# Minibinder design against 5-formyltetrahydrofolate cyclo-ligase

The target is 5-formyltetrahydrofolate cyclo-ligase from Emcibacteraceae, or possibly one domain of it.

Target sequence: MTTKKQLRTELAAHRLELKEQCGEDAARRVASQLLLLPELEEADIVAGYHTLGSELDCLVSLSALHAAHFRVALPVIVARDHALKFREWDMVHPLEDGGHGTRQPDHRCHEVMPDVMLVPLLAFDGDGHRLGYGGGFYDRTLHAYRSQNEELLTIGLAFEGQRRDDVFADVHDQPLDMIITEEKIYRFDD

Starting binder: RRRRSRRERRRRRFAFFGFGFGFNQEPVIEELLDPLRNEELSPRQRERIISVIIALLEEMEAEEQQ

Backbone model:
């Protein structure tokens, strides 16, 4: 019998193994694929995440995008049951402690509405559903931001080995538009 | 990752955020050059790739001048 908590723990351990095997190369390949995405043609602001633990390293991608003259942003935790906000970051000035092990741009950085949102995950399936950490932050965030920006592009960043046949998606879960791994770009149409 | 070539910080934003995969940046540059030679890119895609290559070359040059 596997609890939801036990499943997440096992998937995080698996992700750590993947990162130890190929983390630097995977992060680089994902960044290179992002730079070439035709979907970014009209994009200005890309929100990523400050990499935690065994997550695919998003900072490599943000550094590349910033060098390519995109504006970049990081999430700010407002409250436990609220959508994330995003603040623009210049990749240079120090980040503050955001709680829960996170780092975030301080209050002097502008809150922004991203055109593209890079999303961490523990597992994903062939339909664009993801298994997250259980807090609901990204589901609430995607719901809120899509209602304000129908052009929002959502991209999961993951190792290819995080793909599963079933992530036990709820009908209320917000699917991603794309997932990028070190091996493949998944595009999900409706 | 590797930090031994860093005695003076000239470009801090690249030293800590992924472009400093040690001193072996030529494969990264080669990977970026391939689309420039072999694919039809929009003007914006081309500018993105060129901007990143320039940033990598500047980082390599700064390390050599130390």
């Amino acid at each position: 019998m596997t609890t939801k908590k036990q499943l997440r723990t096992e998937l995080a351990a698996h992700r750590l193994e993947l990162k130890e095997q190929c983390g630097e190369d995977a992060a680089r390949r994902v960044a290179s694929q992002l730079l070439l995405l035709p979907e970014l043609e009209e994009a200005d602001i890309v929100a990523g995440y400050h990499t935690l633990g065994s997550e695919l390293d998003c900072l490599v991608s943000l550094s590349a995008l910033h060098a390519a003259h995109f504006r970049v942003a990081l999430p700010v935790i407002v409250a436990r049951d609220h959508a994330l906000k995003f603040r623009e970051w210049d990749m240079v000035h120090p980040l503050e402690d955001g709680g829960h092990g996170t780092r975030q741009p301080d209050h002097r950085c502008h809150e922004v509405m991203p055109d593209v949102m890079l999303v961490p995950l523990l597992a994903f399936d062939g339909d664009g559903h993801r298994l997250g950490y259980g807090g609901g932050f990204y589901d609430r965030t995607l719901h809120a931001y899509r209602s304000q920006n129908e052009e929002l592009l959502t991209i999961g960043l993951a190792f290819e080995g995080q793909r599963r046949d079933d992530v036990f998606a709820d009908v209320h879960d917000q699917p991603l538009d794309m997932i990028i791994t070190e091996e493949k770009i998944y595009r999900f149409d409706d | 990752r590797r930090r031994r070539s860093r005695r003076e910080r000239r470009r801090r934003r690249f030293a800590f955020f992924g472009f400093g995969f040690g001193f072996n940046q030529e494969p990264v540059i080669e990977e970026l050059l391939d689309p420039l030679r072999n694919e039809e890119l929009s003007p914006r895609q081309r500018e993105r790739i060129i901007s990143v290559i320039i940033a990598l070359l500047e980082e390599m040059e700064a390390e050599e001048q130390q």

All structures and outcomes here are computed predictions, not experimental measurements.

## 1. R9M

The model predicts essentially unaltered binding for R9M. Binder position 9 lies in helix 1, where neither the charged arginine nor the nonpolar methionine makes steady contact with the target. The starting design remains the current lead.

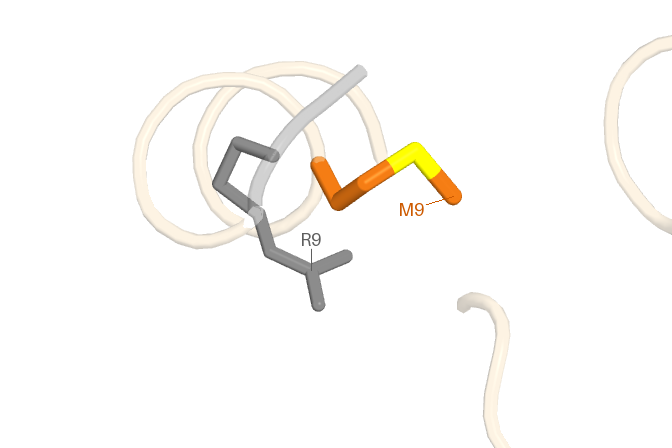
Close-up of R9M with no target residue near enough to draw; close-ups show old side chains in gray, new ones in orange and target residues in blue. In every panel, a dashed line is a polar contact in that particular model; only those that persist from model to model count as bonds in the text.

## 2. R1L, R4Y and R44K

R1L, R4Y and R44K together give stronger predicted binding than the current lead. Binder positions 1 and 4, in the N-terminal loop, have no lasting target contact before or after. In helix 3, Lys44 does what Arg44 did, packing against target Glu41 and hydrogen bonding to its backbone. The pose shifts, but these contacts do not explain the gain or single out a substitution. All three are carried forward.

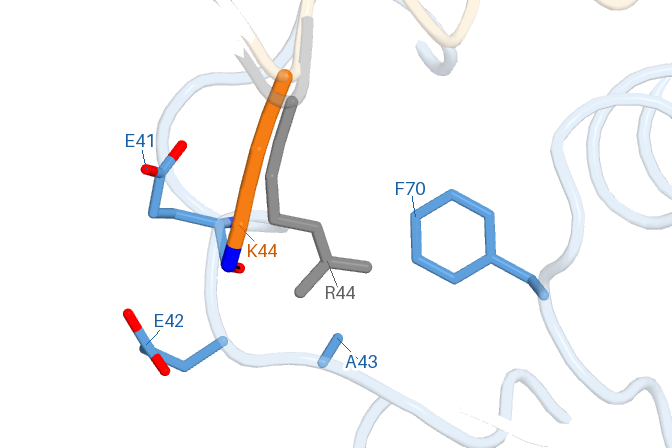
Close-up of R44K with target Glu41, Glu42, Ala43 and Phe70.

## 3. N24D, P27Y and L32Q

With N24D, P27Y and L32Q, the binder is predicted to perform about like the current lead. All three lie in helix 2. Position 24 stays clear of the target, while Tyr27 packs against target Arg28, a contact proline did not make. Binder Leu32 only grazed target Ser32 and Leu35, and its glutamine replacement hydrogen bonds to that serine.

Elsewhere, binder Arg13 meets target Val92 and binder Phe16 meets target Leu35. The added contacts bring no net benefit, and the substitutions are dropped.

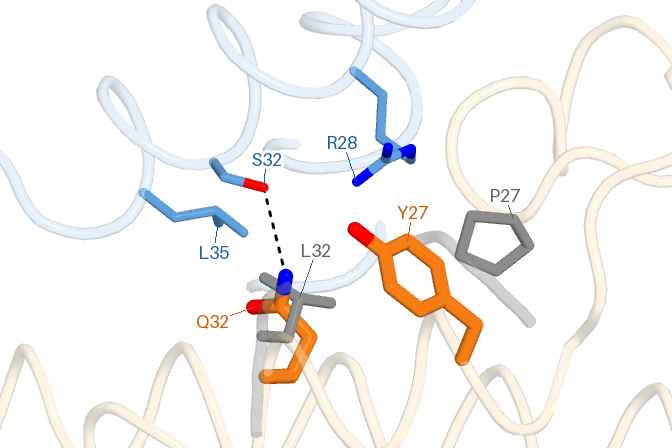
Close-up of L32Q and P27Y with target Arg28, Ser32 and Leu35.

## 4. V52I

Consider V52I: it is predicted to hurt binding severely. Binder Val52, in helix 3, rests against a nonpolar patch formed by target Leu35, Ala64, Ala67 and Ala68. With isoleucine, the model finds no reliable bound arrangement. Isoleucine is also hydrophobic and beta-branched but has an extra carbon, so the likely problem is lack of room between closely packed helices. Val52 stays.

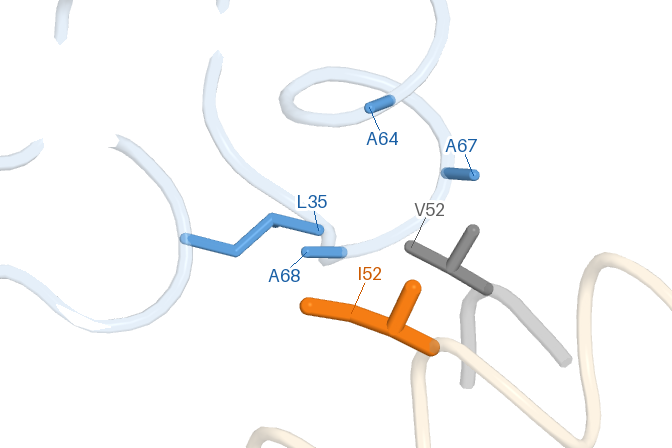
Close-up of V52I, laid onto the earlier design's pose, with target Leu35, Ala64, Ala67 and Ala68.

## 5. N24Q

The model predicts improved binding for N24Q. Neither amide side chain at this helix 2 position touches the target consistently. However, the pose shifts, and binder Phe21 and Phe23 now pack against target Val60. The benefit may therefore be indirect, with glutamine, which generally suits a helix better than asparagine, altering how the preceding loop is presented. This variant becomes the current lead.

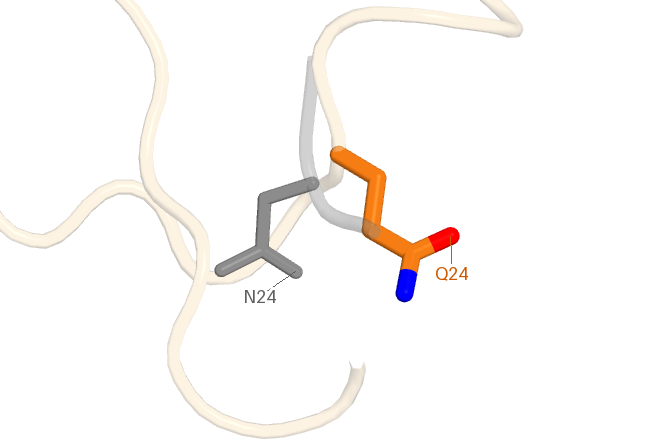
Close-up of N24Q, with no target residue near enough to draw.

## 6. A55M

A55M gives weaker predicted binding than the current lead. Binder Ala55, in helix 3, just brushes target Ala67, whereas methionine packs against it. More contact is not automatically better: the long side chain may crowd this spot, one helical turn from binder Val52. Alanine is retained.

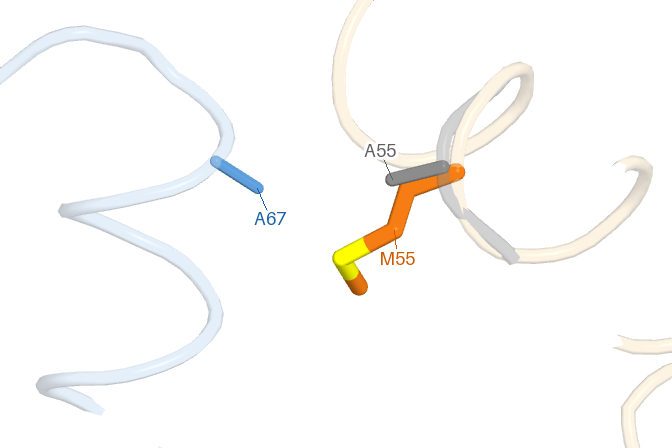
Close-up of A55M with target Ala67.

## 7. F19H, E39K and R48P

With F19H, E39K and R48P, the binder is predicted to fall far short of the current lead. No dependable pose emerges. The two loop residues had little direct role, since binder Phe19 had no steady contact and binder Glu39 only skimmed target Leu36. Binder Arg48, by contrast, hydrogen bonded to the backbone of target Leu35, Leu37 and Leu40 and packed against target Leu35, Leu40, Ala68 and Phe70.

Proline cannot donate those hydrogen bonds and may also distort helix 3. R48P is the likeliest cause, although this step does not isolate it. All three are discarded.

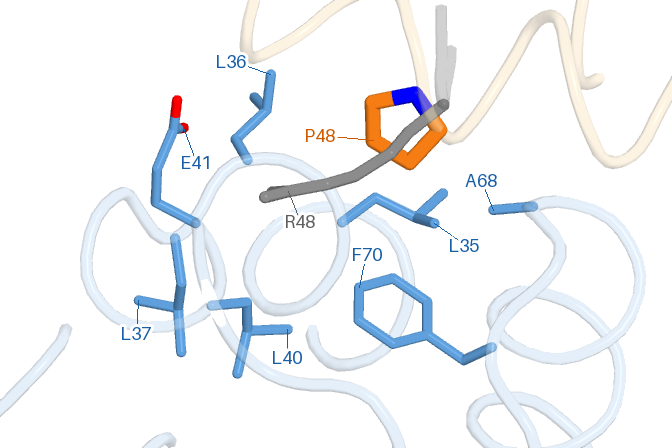
Close-up of R48P, laid onto the earlier design's pose, with target Leu35, Leu36, Leu37, Leu40, Glu41, Ala68 and Phe70.

## 8. R2P

Consider R2P: it is predicted to hurt binding. Position 2, in the binder's N-terminal loop, makes no steady target contact as either residue. The losses appear elsewhere, as binder Phe21 leaves target Val60 and binder Ser42 loses its hydrogen bond to target Glu41. How the proline would cause this is unclear. The current lead is unchanged.

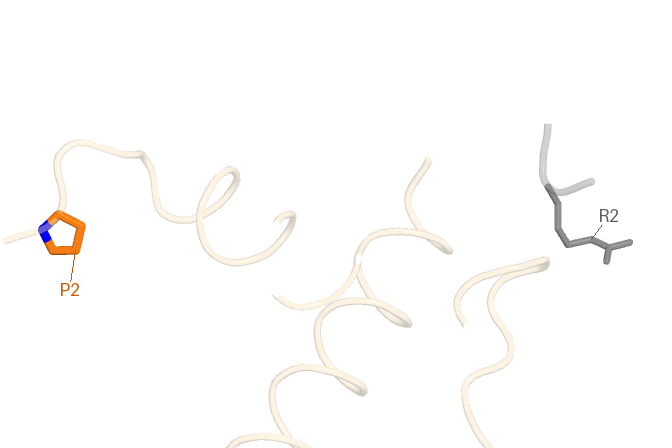
Close-up of R2P, with the old binder laid onto the new pose and no target residue near enough to draw.

## 9. R2P, P27L and V28L

The model predicts improved binding for R2P, P27L and V28L together. Binder Pro2 again stays off the target. In helix 2, Leu27 packs against target Arg28, which Pro27 did not. Binder Leu28 keeps valine's contact with that arginine and also reaches target Ser32.

The pose shifts, letting binder Gln24 pack against target Glu24 and hydrogen bond to target Asp25 and Arg28. Meanwhile, binder Phe21 and Phe23 leave target Val60, and binder Leu41 loses its packing against target Leu36.

Because R2P alone was unfavorable, the leucines probably supply the gain, though their shares cannot be separated. Leucine favors helices and can lie along the aliphatic part of an arginine side chain. All three substitutions are carried forward.

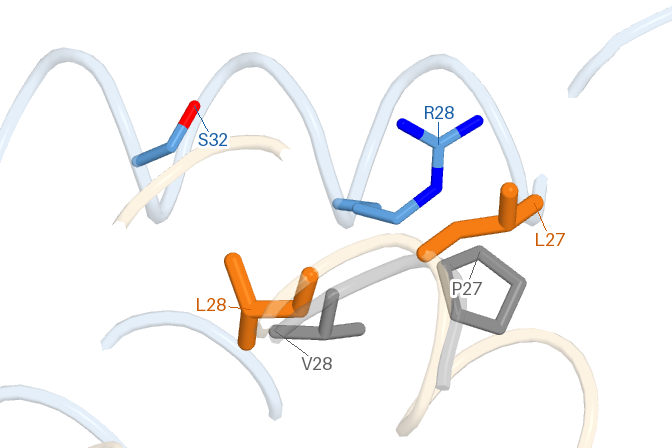
Close-up of V28L and P27L with target Arg28 and Ser32.

## 10. G20L

G20L and the current lead are roughly equivalent in predicted binding. Binder Gly20, in the phenylalanine-rich loop, had no steady contact, while leucine reaches target Val60. Binder Phe16 also gains packing against target His66 and Ala67, and binder Phe17 against that same alanine. These contacts may be offset by the loss of glycine's backbone freedom. Gly20 stays.

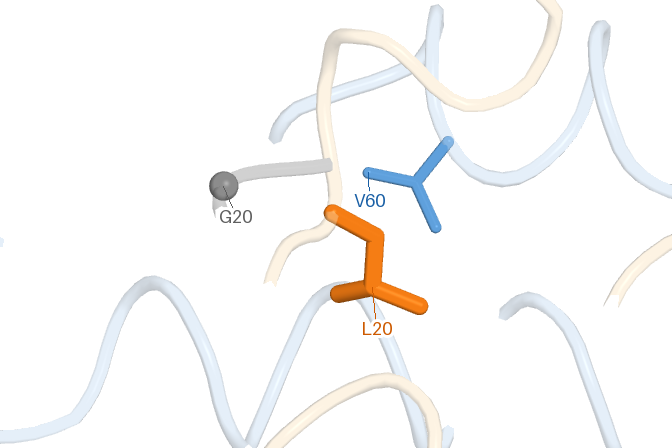
Close-up of G20L with target Val60, the old binder laid onto the new pose.

## 11. R48Y

With R48Y, the binder is predicted to underperform the current lead by a wide margin. Tyrosine still packs against target Ala68 and Phe70. It loses arginine's hydrogen bonds to the backbone of target Leu35 and Leu37, its packing against target Leu40 and its salt bridge with target Glu41. Binder Lys44 also loses its salt bridge with target Glu42.

This single substitution suggests that bulk is not enough at binder position 48. The site appears to need a positive group that can donate hydrogen bonds to several backbone carbonyls, so Arg48 is kept.

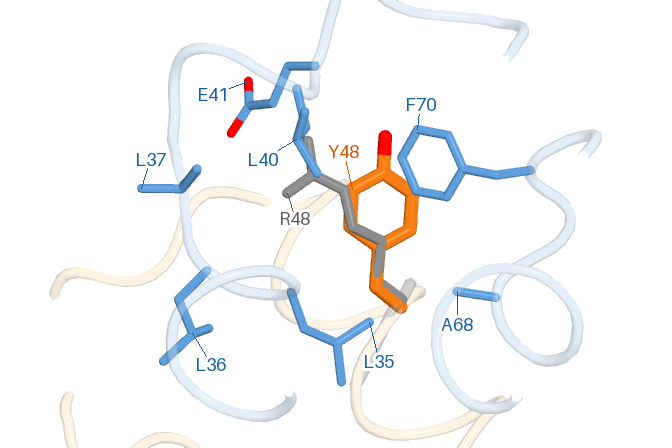
Close-up of R48Y with target Leu35, Leu36, Leu37, Leu40, Glu41, Ala68 and Phe70.

## 12. L28S, K44R and V52E

Consider L28S, K44R and V52E: together they are predicted to hurt binding severely. The model cannot place the binder with confidence. Serine removes most of the side chain that binder Leu28 laid against target Arg28 and Ser32. K44R keeps a positive charge beside target Glu41 and Glu42 and restores the starting residue, making it the weakest suspect.

V52E would push a charge into the nonpolar patch of target Leu35, Ala64, Ala67 and Ala68, where even isoleucine was poorly tolerated. It is a plausible main cause, but is not tested alone. None of the three is kept.

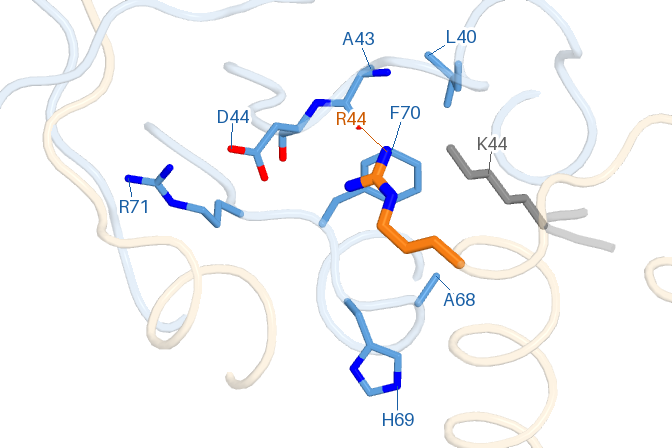
Close-up of K44R, laid onto the earlier design's pose, with target Leu40, Ala43, Asp44, Ala68, His69, Phe70 and Arg71.

## 13. F14M, L32E and L41V

The model predicts greatly impaired binding for F14M, L32E and L41V together. No convincing complex forms. In the binder's loops, Phe14 had no steady contact and Leu41 lay only lightly against target Leu36. Binder Leu32, in helix 2, packed against target Ser32 and Leu35.

Neutral glutamine was tolerated at position 32 in step 3, so glutamate's charge beside a target leucine may be the problem. The loop substitutions could also disturb the binder's own fold. The current lead stands.

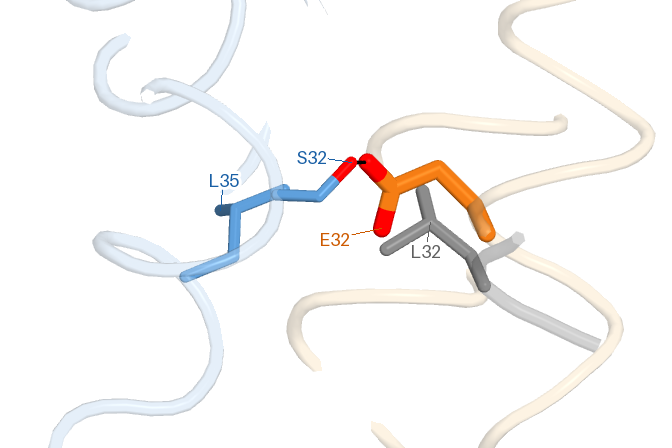
Close-up of L32E with target Ser32 and Leu35.

## 14. I49A

I49A gives stronger predicted binding than the current lead. Binder Ile49, in helix 3, packed against target Leu36, while alanine makes only glancing contact with target Leu35 and Leu36. Binder Ser51 also loses its hydrogen bond to target His69, and binder Val52 no longer packs against target Ala68.

These losses do not explain the improvement. Alanine may relieve crowding or stabilize the helix. The substitution is carried forward.

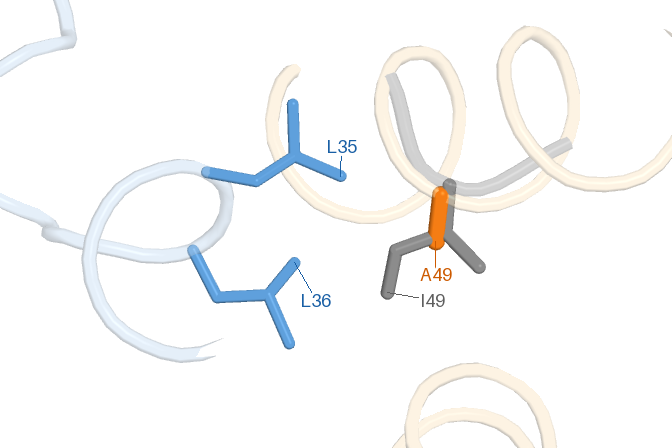
Close-up of I49A with target Leu35 and Leu36.

## 15. R13F, F14A and G20L

With R13F, F14A and G20L, the binder is predicted to perform much like the current lead. In helix 1, Phe13 packs against target Ser63, His66, Ala67 and Met91, where arginine had no steady contact. Binder position 14 remains off the target. Binder Gly20 only grazed target Glu24, whereas leucine packs against target Leu59 and Val60.

Binder Tyr4 also reaches target Val92, and binder Leu1 forms a backbone hydrogen bond with target Arg108. However, binder Arg3 comes near that like-charged arginine, and binder Phe19 leaves target Arg28 and Val60. Gains and losses may cancel, and the substitutions are not adopted.

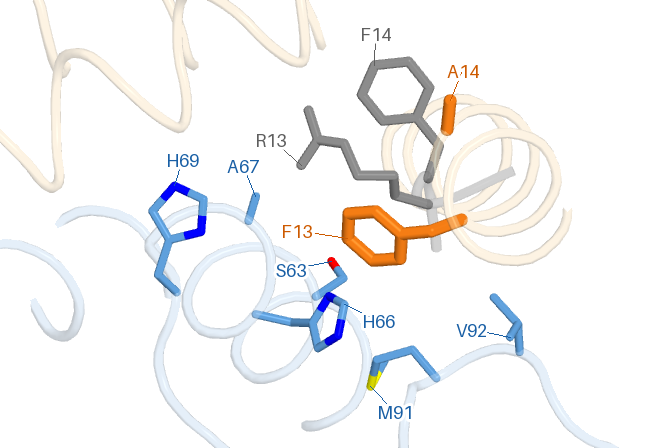
Close-up of R13F and F14A with target Ser63, His66, Ala67, His69, Met91 and Val92.

## The resulting design

The best design is the one from step 14, carrying R1L, R2P, R4Y, N24Q, P27L, V28L, R44K and I49A. It is predicted to bind far better than the starting design, with a confidently modelled interface.

Final binder: LPRYSRRERRRRRFAFFGFGFGFQQELLIEELLDPLRNEELSPKQRERAISVIIALLEEMEAEEQQ

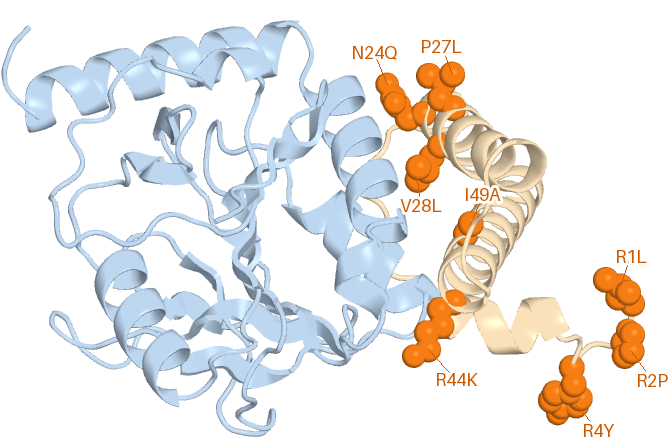
The whole final complex, with the target in pale blue, the binder in pale orange and side chains that differ from the start as orange spheres.

## What this target wants from a binder

The predictions favor two anchors on binder helix 3. Position 48 suits arginine, which hydrogen bonds to the backbone of target Leu35 and Leu37, packs against target Leu40, Ala68 and Phe70, and pairs with target Glu41. Position 52 suits a compact valine against target Leu35 and Ala64. Nearby, binder Lys44 pairs with target Glu42, and binder Gln45 hydrogen bonds to the backbone of target Leu36. Alanine is favored over the larger residues tried at binder positions 49 and 55.

On helix 2, the predictions favor glutamine at 24 and leucines at 27 and 28, gathered around target Arg28. Binder Glu31 forms salt bridges with target Arg28 and Arg29, while binder Leu32 and Pro35 cover target Leu36. From the preceding loop, Phe17 packs against target Ser63 and Ala64, and Phe19 against target Arg28 and Val60.

The predictions argue against replacing binder Arg48 or enlarging binder Val52 and, less certainly, against negative charge at binder positions 32 and 52. Extra hydrophobic contacts from binder positions 13 and 20 bring no clear predicted gain in the variants tried.